# A helical minibinder at the surface of flagellin B3

The starting design was a 64-residue minibinder of three helices, modelled against flagellin B3 from Halobacterium salinarum. It sat with one side against the target's hydrophobic N-terminal helix and another against a group of strands and loops.

Target sequence: QVGIGTLIVFIAMVLVAAIAAGVLINTAGYLQSKGSATGEEASAQVSNRINIVSAYGNVNSEKVDYVNLTVRQAAGADNINLTKSTIQWIGPDKATTLTYSSNSPSSLGENFTTESIKGNNADVLVEQSDRIKVIMYASGVSSTLGSGEEVQLTVTTQYGSKTTYWAHVPESLKDKNAVKL

Starting design: ESFIEKMQRIAKEVENEGIKDPKETLKVLFKRILDAADEDGYSKEQQDRILKGLIDASIIIANQ

The predicted pose of the binder on its target:
Amino acid sequence: QVGIGTLIVFIAMVLVAAIAAGVLINTAGYLQSKGSATGEEASAQVSNRINIVSAYGNVNSEKVDYVNLTVRQAAGADNINLTKSTIQWIGPDKATTLTYSSNSPSSLGENFTTESIKGNNADVLVEQSDRIKVIMYASGVSSTLGSGEEVQLTVTTQYGSKTTYWAHVPESLKDKNAVKL
Amino acid sequence: ESFIEKMQRIAKEVENEGIKDPKETLKVLFKRILDAADEDGYSKEQQDRILKGLIDASIIIANQ
């Protein structure tokens, strides 16, 4: 079990980040988001695509070894089954297409796996509030990602819709265990 | 109860459950905060911003 002191520090950091987010949500963000959600819903109804909410990398020995995407379905999309989706990986050493695997992250090759963040399914986006983490293992694809390297990720759903994300590894990974991509 | 106070309460409840694996603790925490945001009627974009904030905080902690 993680010690109480460590969890308390995590809780404090989460609350600081949440306070900043809360100010935006409770004032200007709420009103702007209602307008944006209406427009986004109308424009996305025919695409059946995903939205990539964030990306981060796990760092080991000053290299990124895992690339993680947080995804949701776009407004108006049908259910998106990630087991029928592919991810085009265009990295520094290799360009290839990743397919779904139920293997654990450390056993991935030219594959991705998924974990639920919110929702009842680890691999299907059903409700607009569902969030899924897509995990890729850089060593399984080709090699870990070093400082300043980039990988272009294009997620293609079962419906043929595409969403592209450029992941960029920061210039310094010294003393890092995780980085935003 | 403000949403910030709700997140504080949820964090305390998750801590009191005594989950041993830190990764599992984070999964439970994130899900419950997002459930609360959904229940309180926050938009999809607002829920994205909350989740980004939670992930960013986790990165900061991971690097300490």
């Amino acid at each position: 079990q993680v010690g109480i002191g460590t969890l308390i520090v995590f809780i404090a950091m989460v609350l600081v980040a949440a306070i900043a987010a809360g100010v935006l949500i409770n004032t200007a963000g709420y009103l702007q988001s209602k307008g944006s959600a209406t427009g986004e819903e109308a424009s996305a109804q025919v695409s059946n695509r995903i939205n990539i909410v964030s990306a981060y990398g796990n760092v080991n020995s000053e290299k990124v070894d895992y690339v993680n995407l947080t995804v949701r379905q776009a407004a108006g999309a049908d259910n998106i089954n990630l087991t029928k989706s592919t991810i085009q990986w265009i990295g520094p050493d290799k360009a290839t297409t990743l397919t779904y695997s139920s293997n654990s992250p450390s056993s991935l090759g030219e594959n991705f796996t998924t974990e639920s963040i919110k929702g009842n399914n680890a691999d299907v986006l059903v409700e607009q509030s569902d969030r899924i983490k897509v995990i890729m293992y850089a060593s399984g694809v080709s090699s870990t990602l070093g400082s300043g390297e980039e990988v272009q990720l294009t997620v293609t759903t079962q419906y043929g819709s595409k969403t592209t994300y450029w992941a960029h590894v920061p210039e310094s990974l010294k003393d890092k265990n995780a980085v935003k991509l | 109860e403000s949403f910030i106070e709700k997140m504080q309460r949820i964090a305390k409840e998750v801590e009191n459950e005594g989950i041993k694996d830190p990764k599992e603790t984070l999964k439970v925490l994130f899900k419950r905060i997002l459930d609360a945001a959904d229940e309180d009627g926050y938009s999809k974009e607002q829920q994205d911003r909350i989740l980004k904030g939670l992930i960013d905080a986790s990165i900061i902690i991971a690097n300490q």

Along the target helix, the binder's Ile4 rested against Ile19, its Ala57 against Val14, and its Ile61 against Phe10 and Met13. On the strands, the binder's Asp35 and Asp38 formed salt bridges with Lys118, its Asp48 with Arg72 and Arg131, and its Asp56 with Lys180. The end of binder helix 3 was hydrogen-bonded to the target around Asn177.

All structures and binding effects described here were computed, and would need experiments to confirm them. Each trial made a mutation in the baseline, the best design up to that point, and was judged against it.

## Binder helix 3

The first trial made D56T in helix 3. By the model's reckoning, the variant was a far weaker binder than the baseline, and it was set aside. The binder's Asp56 had lain against target Lys180 and paired with its charge. Threonine is neutral and branches close to the backbone, a shape that helices accommodate poorly. The variant could not be placed reliably on the target, so the altered shape was only a possible cause.

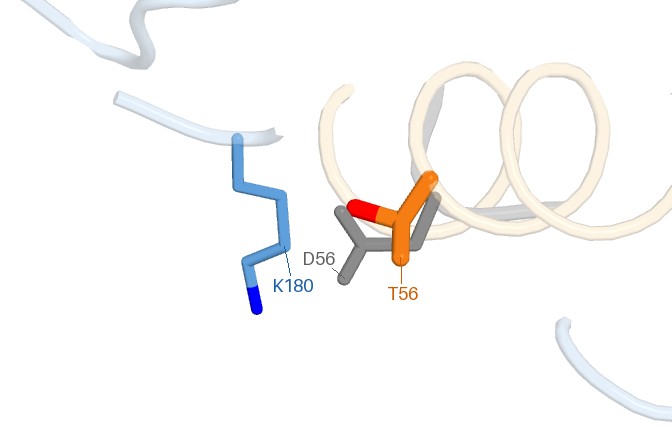
D56T laid onto the baseline pose near target Lys180, with the old side chain in gray, the new one in orange and the target residue in blue. Only one of the repeated predictions is pictured each time, with dashes for its possible hydrogen bonds; the text goes by what most predictions agree on, which may be fewer bonds.

R49K, nearer the start of the same helix, was expected to weaken the complex greatly and was not kept. The binder's Arg49 had only grazed target Ala21, and lysine preserved its positive charge. Even so, the model found no dependable arrangement for the complex. The contacts did not explain so large an effect.

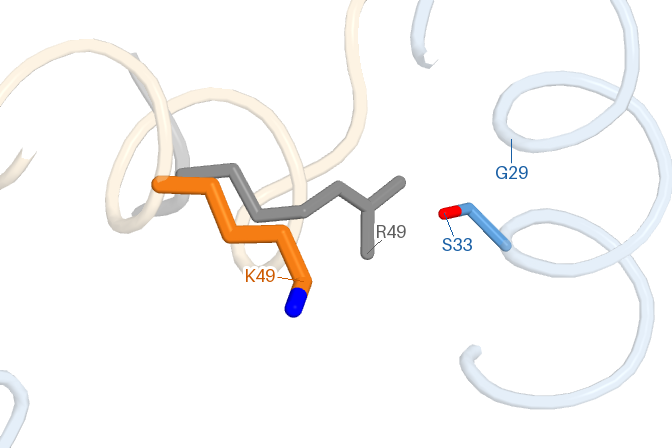
R49K overlaid on the baseline pose, with target Gly29 and Ser33.

The next trial tested D56G, and predicted binding dropped steeply, leaving the baseline as it was. Glycine removed the whole side chain that had met target Lys180, and no trustworthy pose emerged. Because glycine also makes a backbone more flexible, it may have loosened helix 3 beside Ala57, a binder residue facing the target helix.

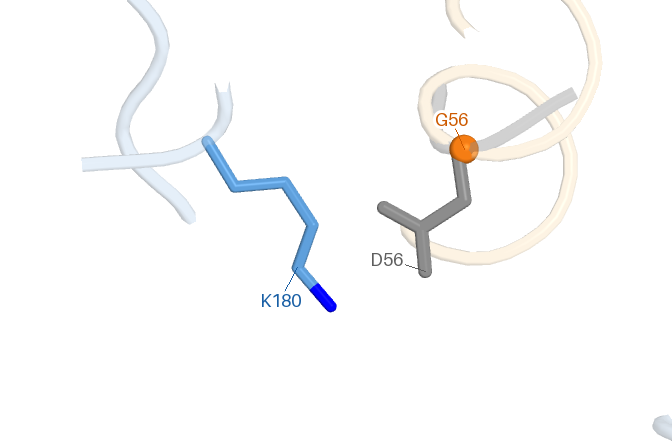
D56G overlaid on the baseline pose, with target Lys180.

A62R, near the binder's C-terminus, gave a much weaker binder by the model's estimate and was discarded. Ala62 had used its backbone to hydrogen-bond with target Asn177. Arginine could in principle make the same bond, which suggested that its long, charged side chain fitted badly beside this target loop. The variant's placement was too uncertain to confirm that.

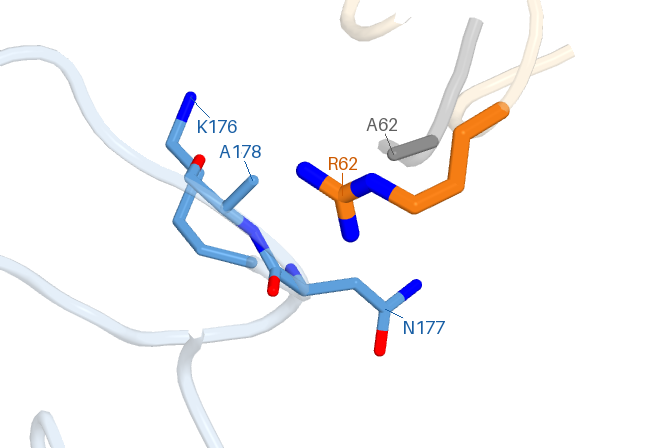
A62R superimposed on the baseline pose, with target Lys176, Asn177 and Ala178.

D56E was expected to weaken the complex severely, so aspartate stayed. Glutamate offered target Lys180 the same negative charge on a side chain longer by one methylene group, yet the variant had no well-defined position on the target. Charge alone was evidently insufficient at binder position 56. Together with the threonine and glycine results, this pointed to a preference for the length and shape of aspartate.

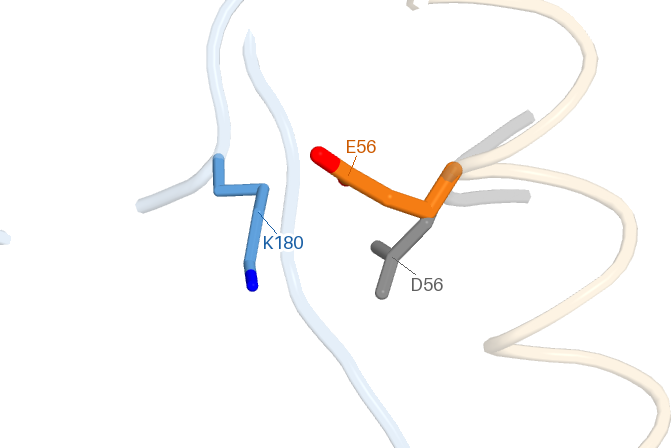
D56E superimposed on the baseline pose, with target Lys180.

## Polar contacts with the target's strands and loops

With D38N, in helix 2, computed binding fell sharply, and the mutation was dropped. The binder's Asp38 had nestled against target Lys118 and Ser129, forming a salt bridge to the lysine and a hydrogen bond to the serine. Asparagine is about the same size, but it is neutral and replaces an accepting oxygen with a donating amide group. No reliable complex was obtained, and a reasonable inference was that this site favored a carboxylate.

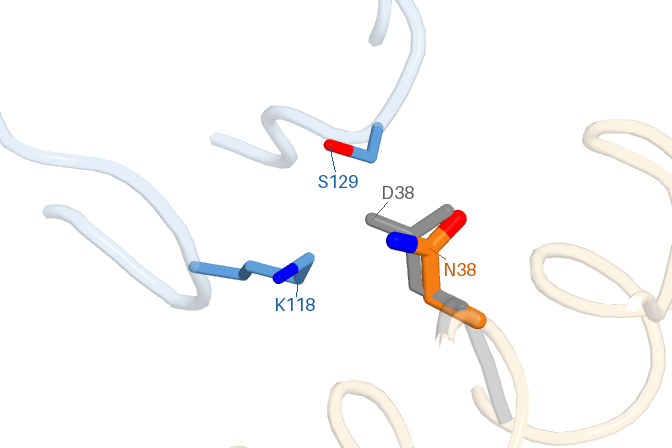
D38N laid onto the baseline pose, with target Lys118 and Ser129.

The model rated N63Q, at the tip of helix 3, a far weaker binder than the baseline, which therefore stood. The binder's Asn63 had leaned on target Lys176 and hydrogen-bonded to the backbone of Asn177 and Ala178. Backbone groups have little freedom to follow a partner that moves. Glutamine may have carried the amide beyond the proper distance, although its own contacts could not be established.

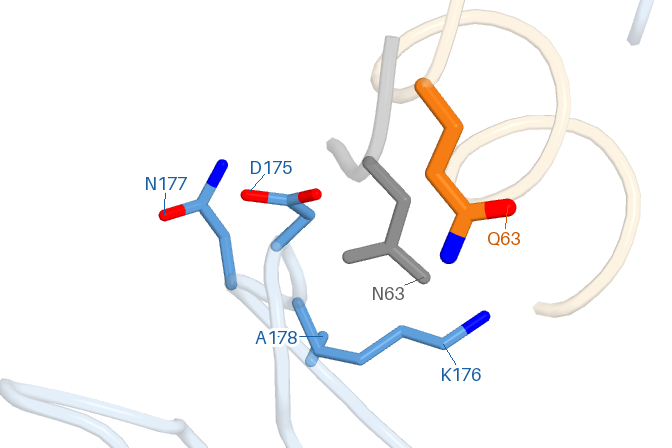
N63Q laid onto the baseline pose, with target Asp175, Lys176, Asn177 and Ala178.

D48V, early in helix 3, was predicted to destabilize the complex greatly and was rejected. The binder's Asp48 had fitted against target Val53 and Arg72 while forming salt bridges with Arg72 and Arg131. Valine could offer nonpolar surface to Val53 but no charge to complement the arginines. That loss plausibly explained why the model could not settle on a pose.

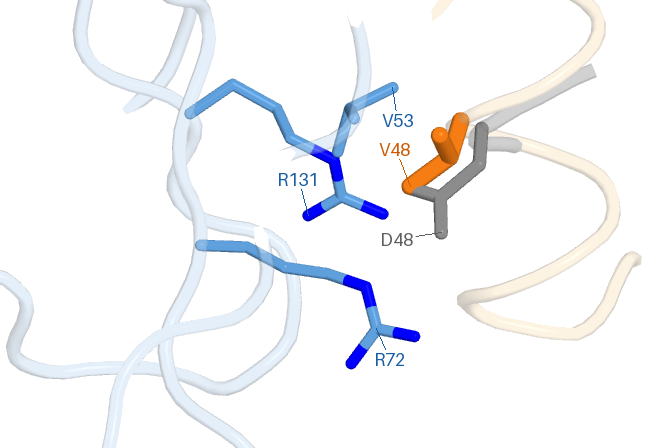
D48V overlaid on the baseline pose, with target Val53, Arg72 and Arg131.

N63H was tried next; modelled binding dropped heavily, and asparagine was retained. Histidine can donate and accept hydrogen bonds, but it does so from a bulkier, rigid ring. Like glutamine, it left the binder without a credible placement. Both results suggested that the target backbone at Asn177 and Ala178 was best matched by a short amide.

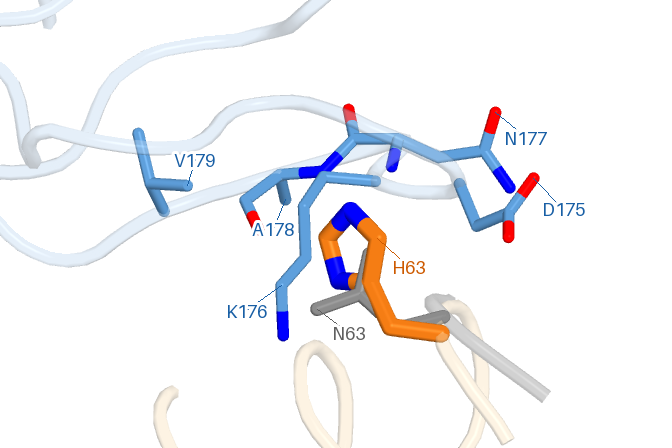
N63H overlaid on the baseline pose, with the target segment from Asp175 to Val179.

## The nonpolar residues of helix 3

By the model's reckoning, A57D made a far weaker binder, and it was not carried forward. The methyl group of the binder's Ala57 had sat against Val14 in the target's hydrophobic helix. An aspartate there would have to shed water with no countercharge on that stretch of helix to compensate. This cost, along with the added bulk, was a likely cause, though the variant yielded no pose firm enough to inspect.

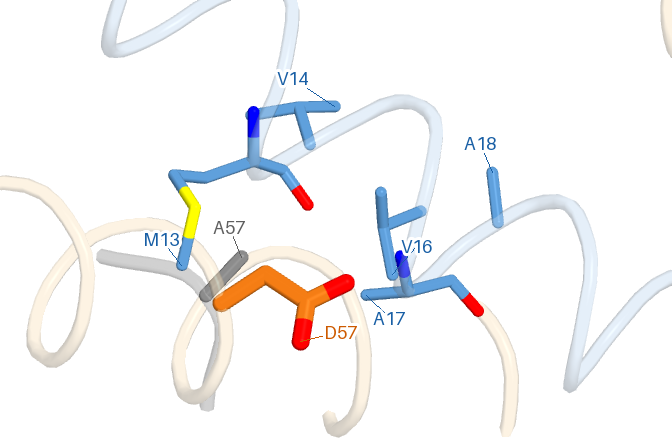
A57D superimposed on the baseline pose, with target Met13, Val14, Val16, Ala17 and Ala18.

I55K was expected to weaken the complex greatly, and the baseline was again unchanged. The binder's Ile55 had made only glancing contact with target Ser54, Tyr56 and Thr70, and the lysine variant could not be positioned with any assurance. Such light contacts did not account for the result by themselves. Possibly a long, charged side chain was hard to house between helix 3 and the target strands.

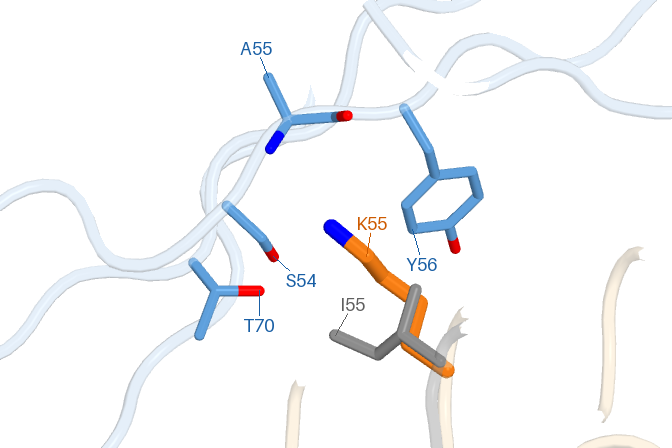
I55K superimposed on the baseline pose, with target Ser54, Ala55, Tyr56 and Thr70.

When I59V was tried, predicted binding fell far below the baseline, so isoleucine remained. The binder's Ile59 had lain across target Ala178, Val179 and Lys180. Valine is also branched and nonpolar, and only one carbon smaller, yet the arrangement of the complex became uncertain. The full reach of isoleucine appeared to be needed to fill the space against this strand.

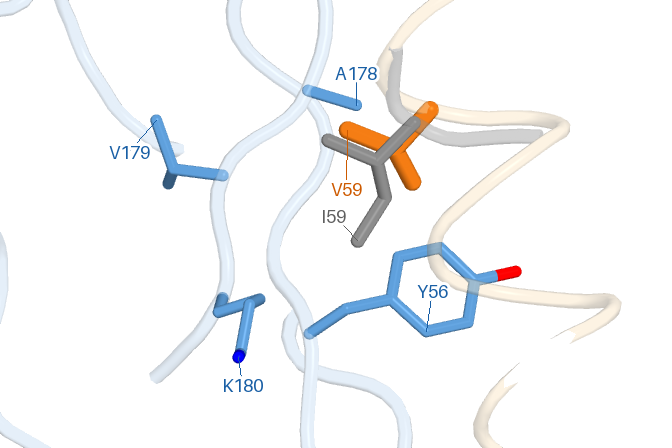
I59V laid onto the baseline pose, with target Tyr56, Ala178, Val179 and Lys180.

## Around the junction of helices 2 and 3

The model judged the D38E variant a much weaker binder than the baseline, and it was set aside. Glutamate kept the charge that the binder's Asp38 had presented to target Lys118 and Ser129, but held it farther from the helix, and no dependable pose resulted. Asparagine had already preserved the size without the charge. The position therefore seemed to need both properties together.

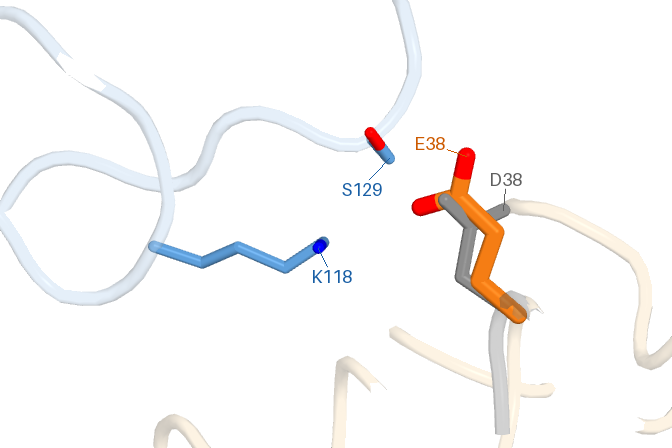
D38E laid onto the baseline pose, with target Lys118 and Ser129.

R49E was expected to strengthen the complex, and the variant became the new baseline. Whereas Arg49 had brushed target Ala21, Glu49 made no consistent contact with the target. Nearby, the binder's Lys44 left target Gln128 and settled against Arg72 and Ala75.

The predicted gain thus could not be traced to a direct interaction of the glutamate. Reversing the charge may have changed the electrostatics within the binder or the seating of helix 3. Neither idea readily explained why lysine had fared so much worse than arginine.

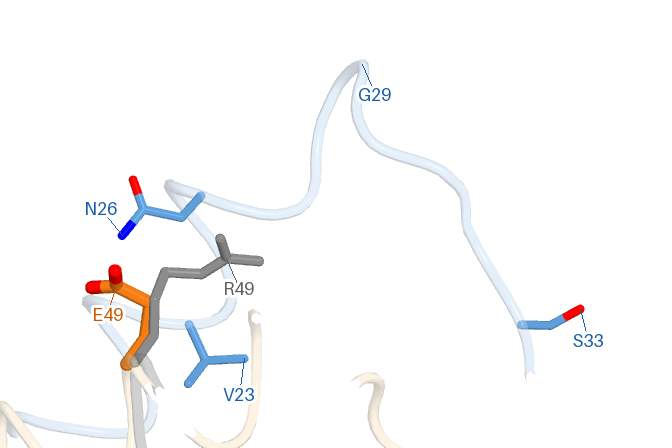
R49E in close-up, with target Val23, Asn26, Gly29 and Ser33.

K44Q was tried on the baseline carrying R49E; computed binding rose, and this mutation was also kept. Lys44, at the start of binder helix 3, had rested against target Arg72 and Ala75 and made a backbone hydrogen bond to Arg131. Gln44 preserved that bond, added a side-chain hydrogen bond to Arg131, and lay against target Gln128 and Ser129. Farther along the helix, the binder's Leu51 gained contact with target Thr70, and its Lys52 with target Ser54.

A neutral amide probably suited this arginine-rich patch because it could accept a hydrogen bond where lysine had brought another positive charge.

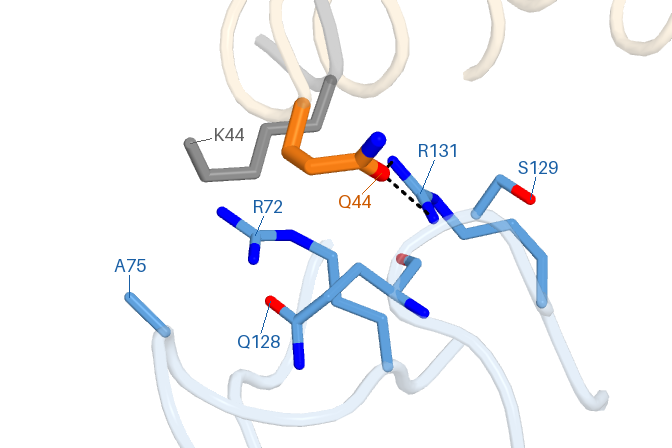
K44Q in close-up, with target Arg72, Ala75, Gln128, Ser129 and Arg131.

## Polar side chains along helix 3

By the model's estimate, D56N gave about as good a binder as the R49E+K44Q baseline, and it was not adopted. The salt bridge from the binder's Asp56 to target Lys180 gave way to a faint contact from Asn56. The binder also shifted, so that its Glu15 lost contact with target Ile8 and its Ala57 with target Val14.

On this baseline, then, the salt bridge appeared dispensable. Asparagine resembles aspartate in shape more closely than threonine, glycine or glutamate does, which may explain why it was tolerated. Those other mutations had been made in the starting design, however, and the later baseline might simply have been more forgiving.

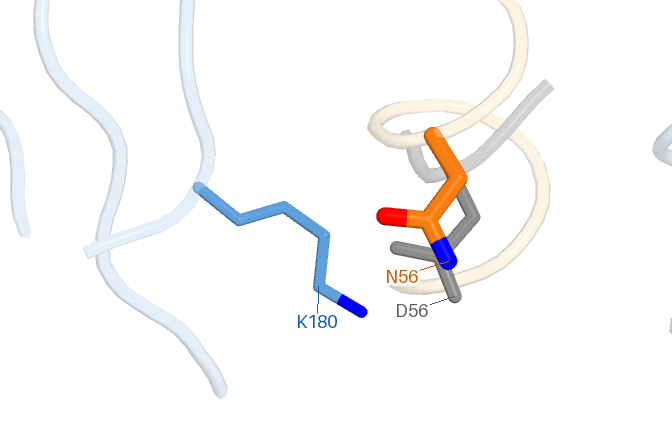
D56N in close-up, with target Lys180.

Q46T was expected to leave the strength of the complex essentially unchanged, and glutamine was retained. The binder's Gln46 had rested against target Ile25 in the starting design, but in this baseline it only skimmed Tyr30. Thr46 had no lasting contact with the target. Shortening so peripheral a side chain presumably gave up little.

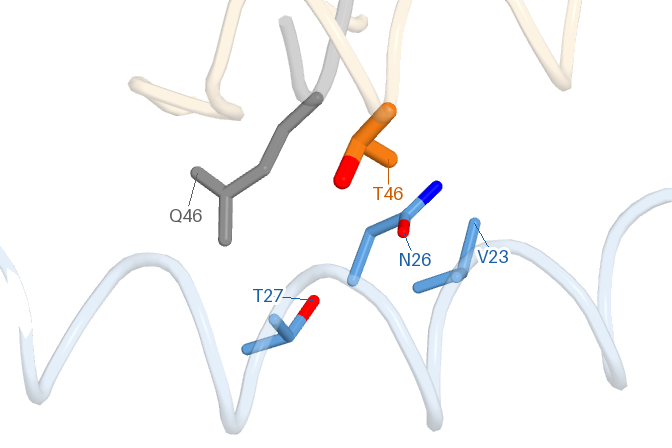
Q46T in close-up, with target Val23, Asn26 and Thr27.

## The interface as a whole

The best design in the series was R49E+K44Q. It was predicted to bind far better than the starting design, and its interface was modelled with confidence.

Final design: ESFIEKMQRIAKEVENEGIKDPKETLKVLFKRILDAADEDGYSQEQQDEILKGLIDASIIIANQ

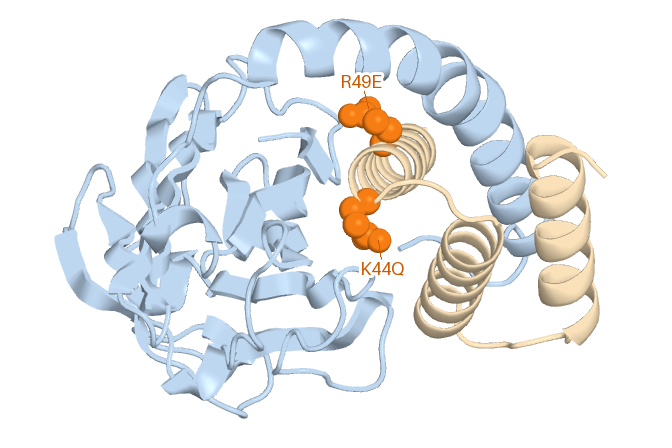
The whole final complex, with the target in pale blue, the binder in pale orange and the side chains changed by R49E+K44Q as orange spheres.

The predictions favored a binder that met the target helix with mostly nonpolar surface and the strands and loops with closely sized side chains. Against the helix, this meant a small, uncharged Ala57 at target Val14, accompanied by the binder's Ile4 and Ile61, which were not varied. Against the strands, it meant Ile55, which lay on target Tyr56 in the final complex, and a full-length Ile59 across target Ala178 to Lys180.

Among the binder's polar positions, the predictions favored Asp38 at target Lys118 and Ser129, Asp48 at Arg72 and Arg131, and a neutral Gln44 bonded to Arg131. Beside the target's Asn177 loop, they preferred a small Ala62 and the short amide of Asn63. Binder position 56 suited aspartate or, on the final baseline, asparagine. Position 49 did best with glutamate despite having no regular partner on the target, and position 46 accepted either glutamine or threonine.

The changes to avoid, according to the model, were charge at the nonpolar positions 55 and 57, loss of the carboxylate at 38 or 48, a positive side chain at 44 or 49, arginine at 62, and glycine or threonine at 56. Seemingly conservative changes of length also carried risk: in the starting design, one carbon more at position 38, 56 or 63, or one fewer at 59, was enough to lower predicted binding sharply.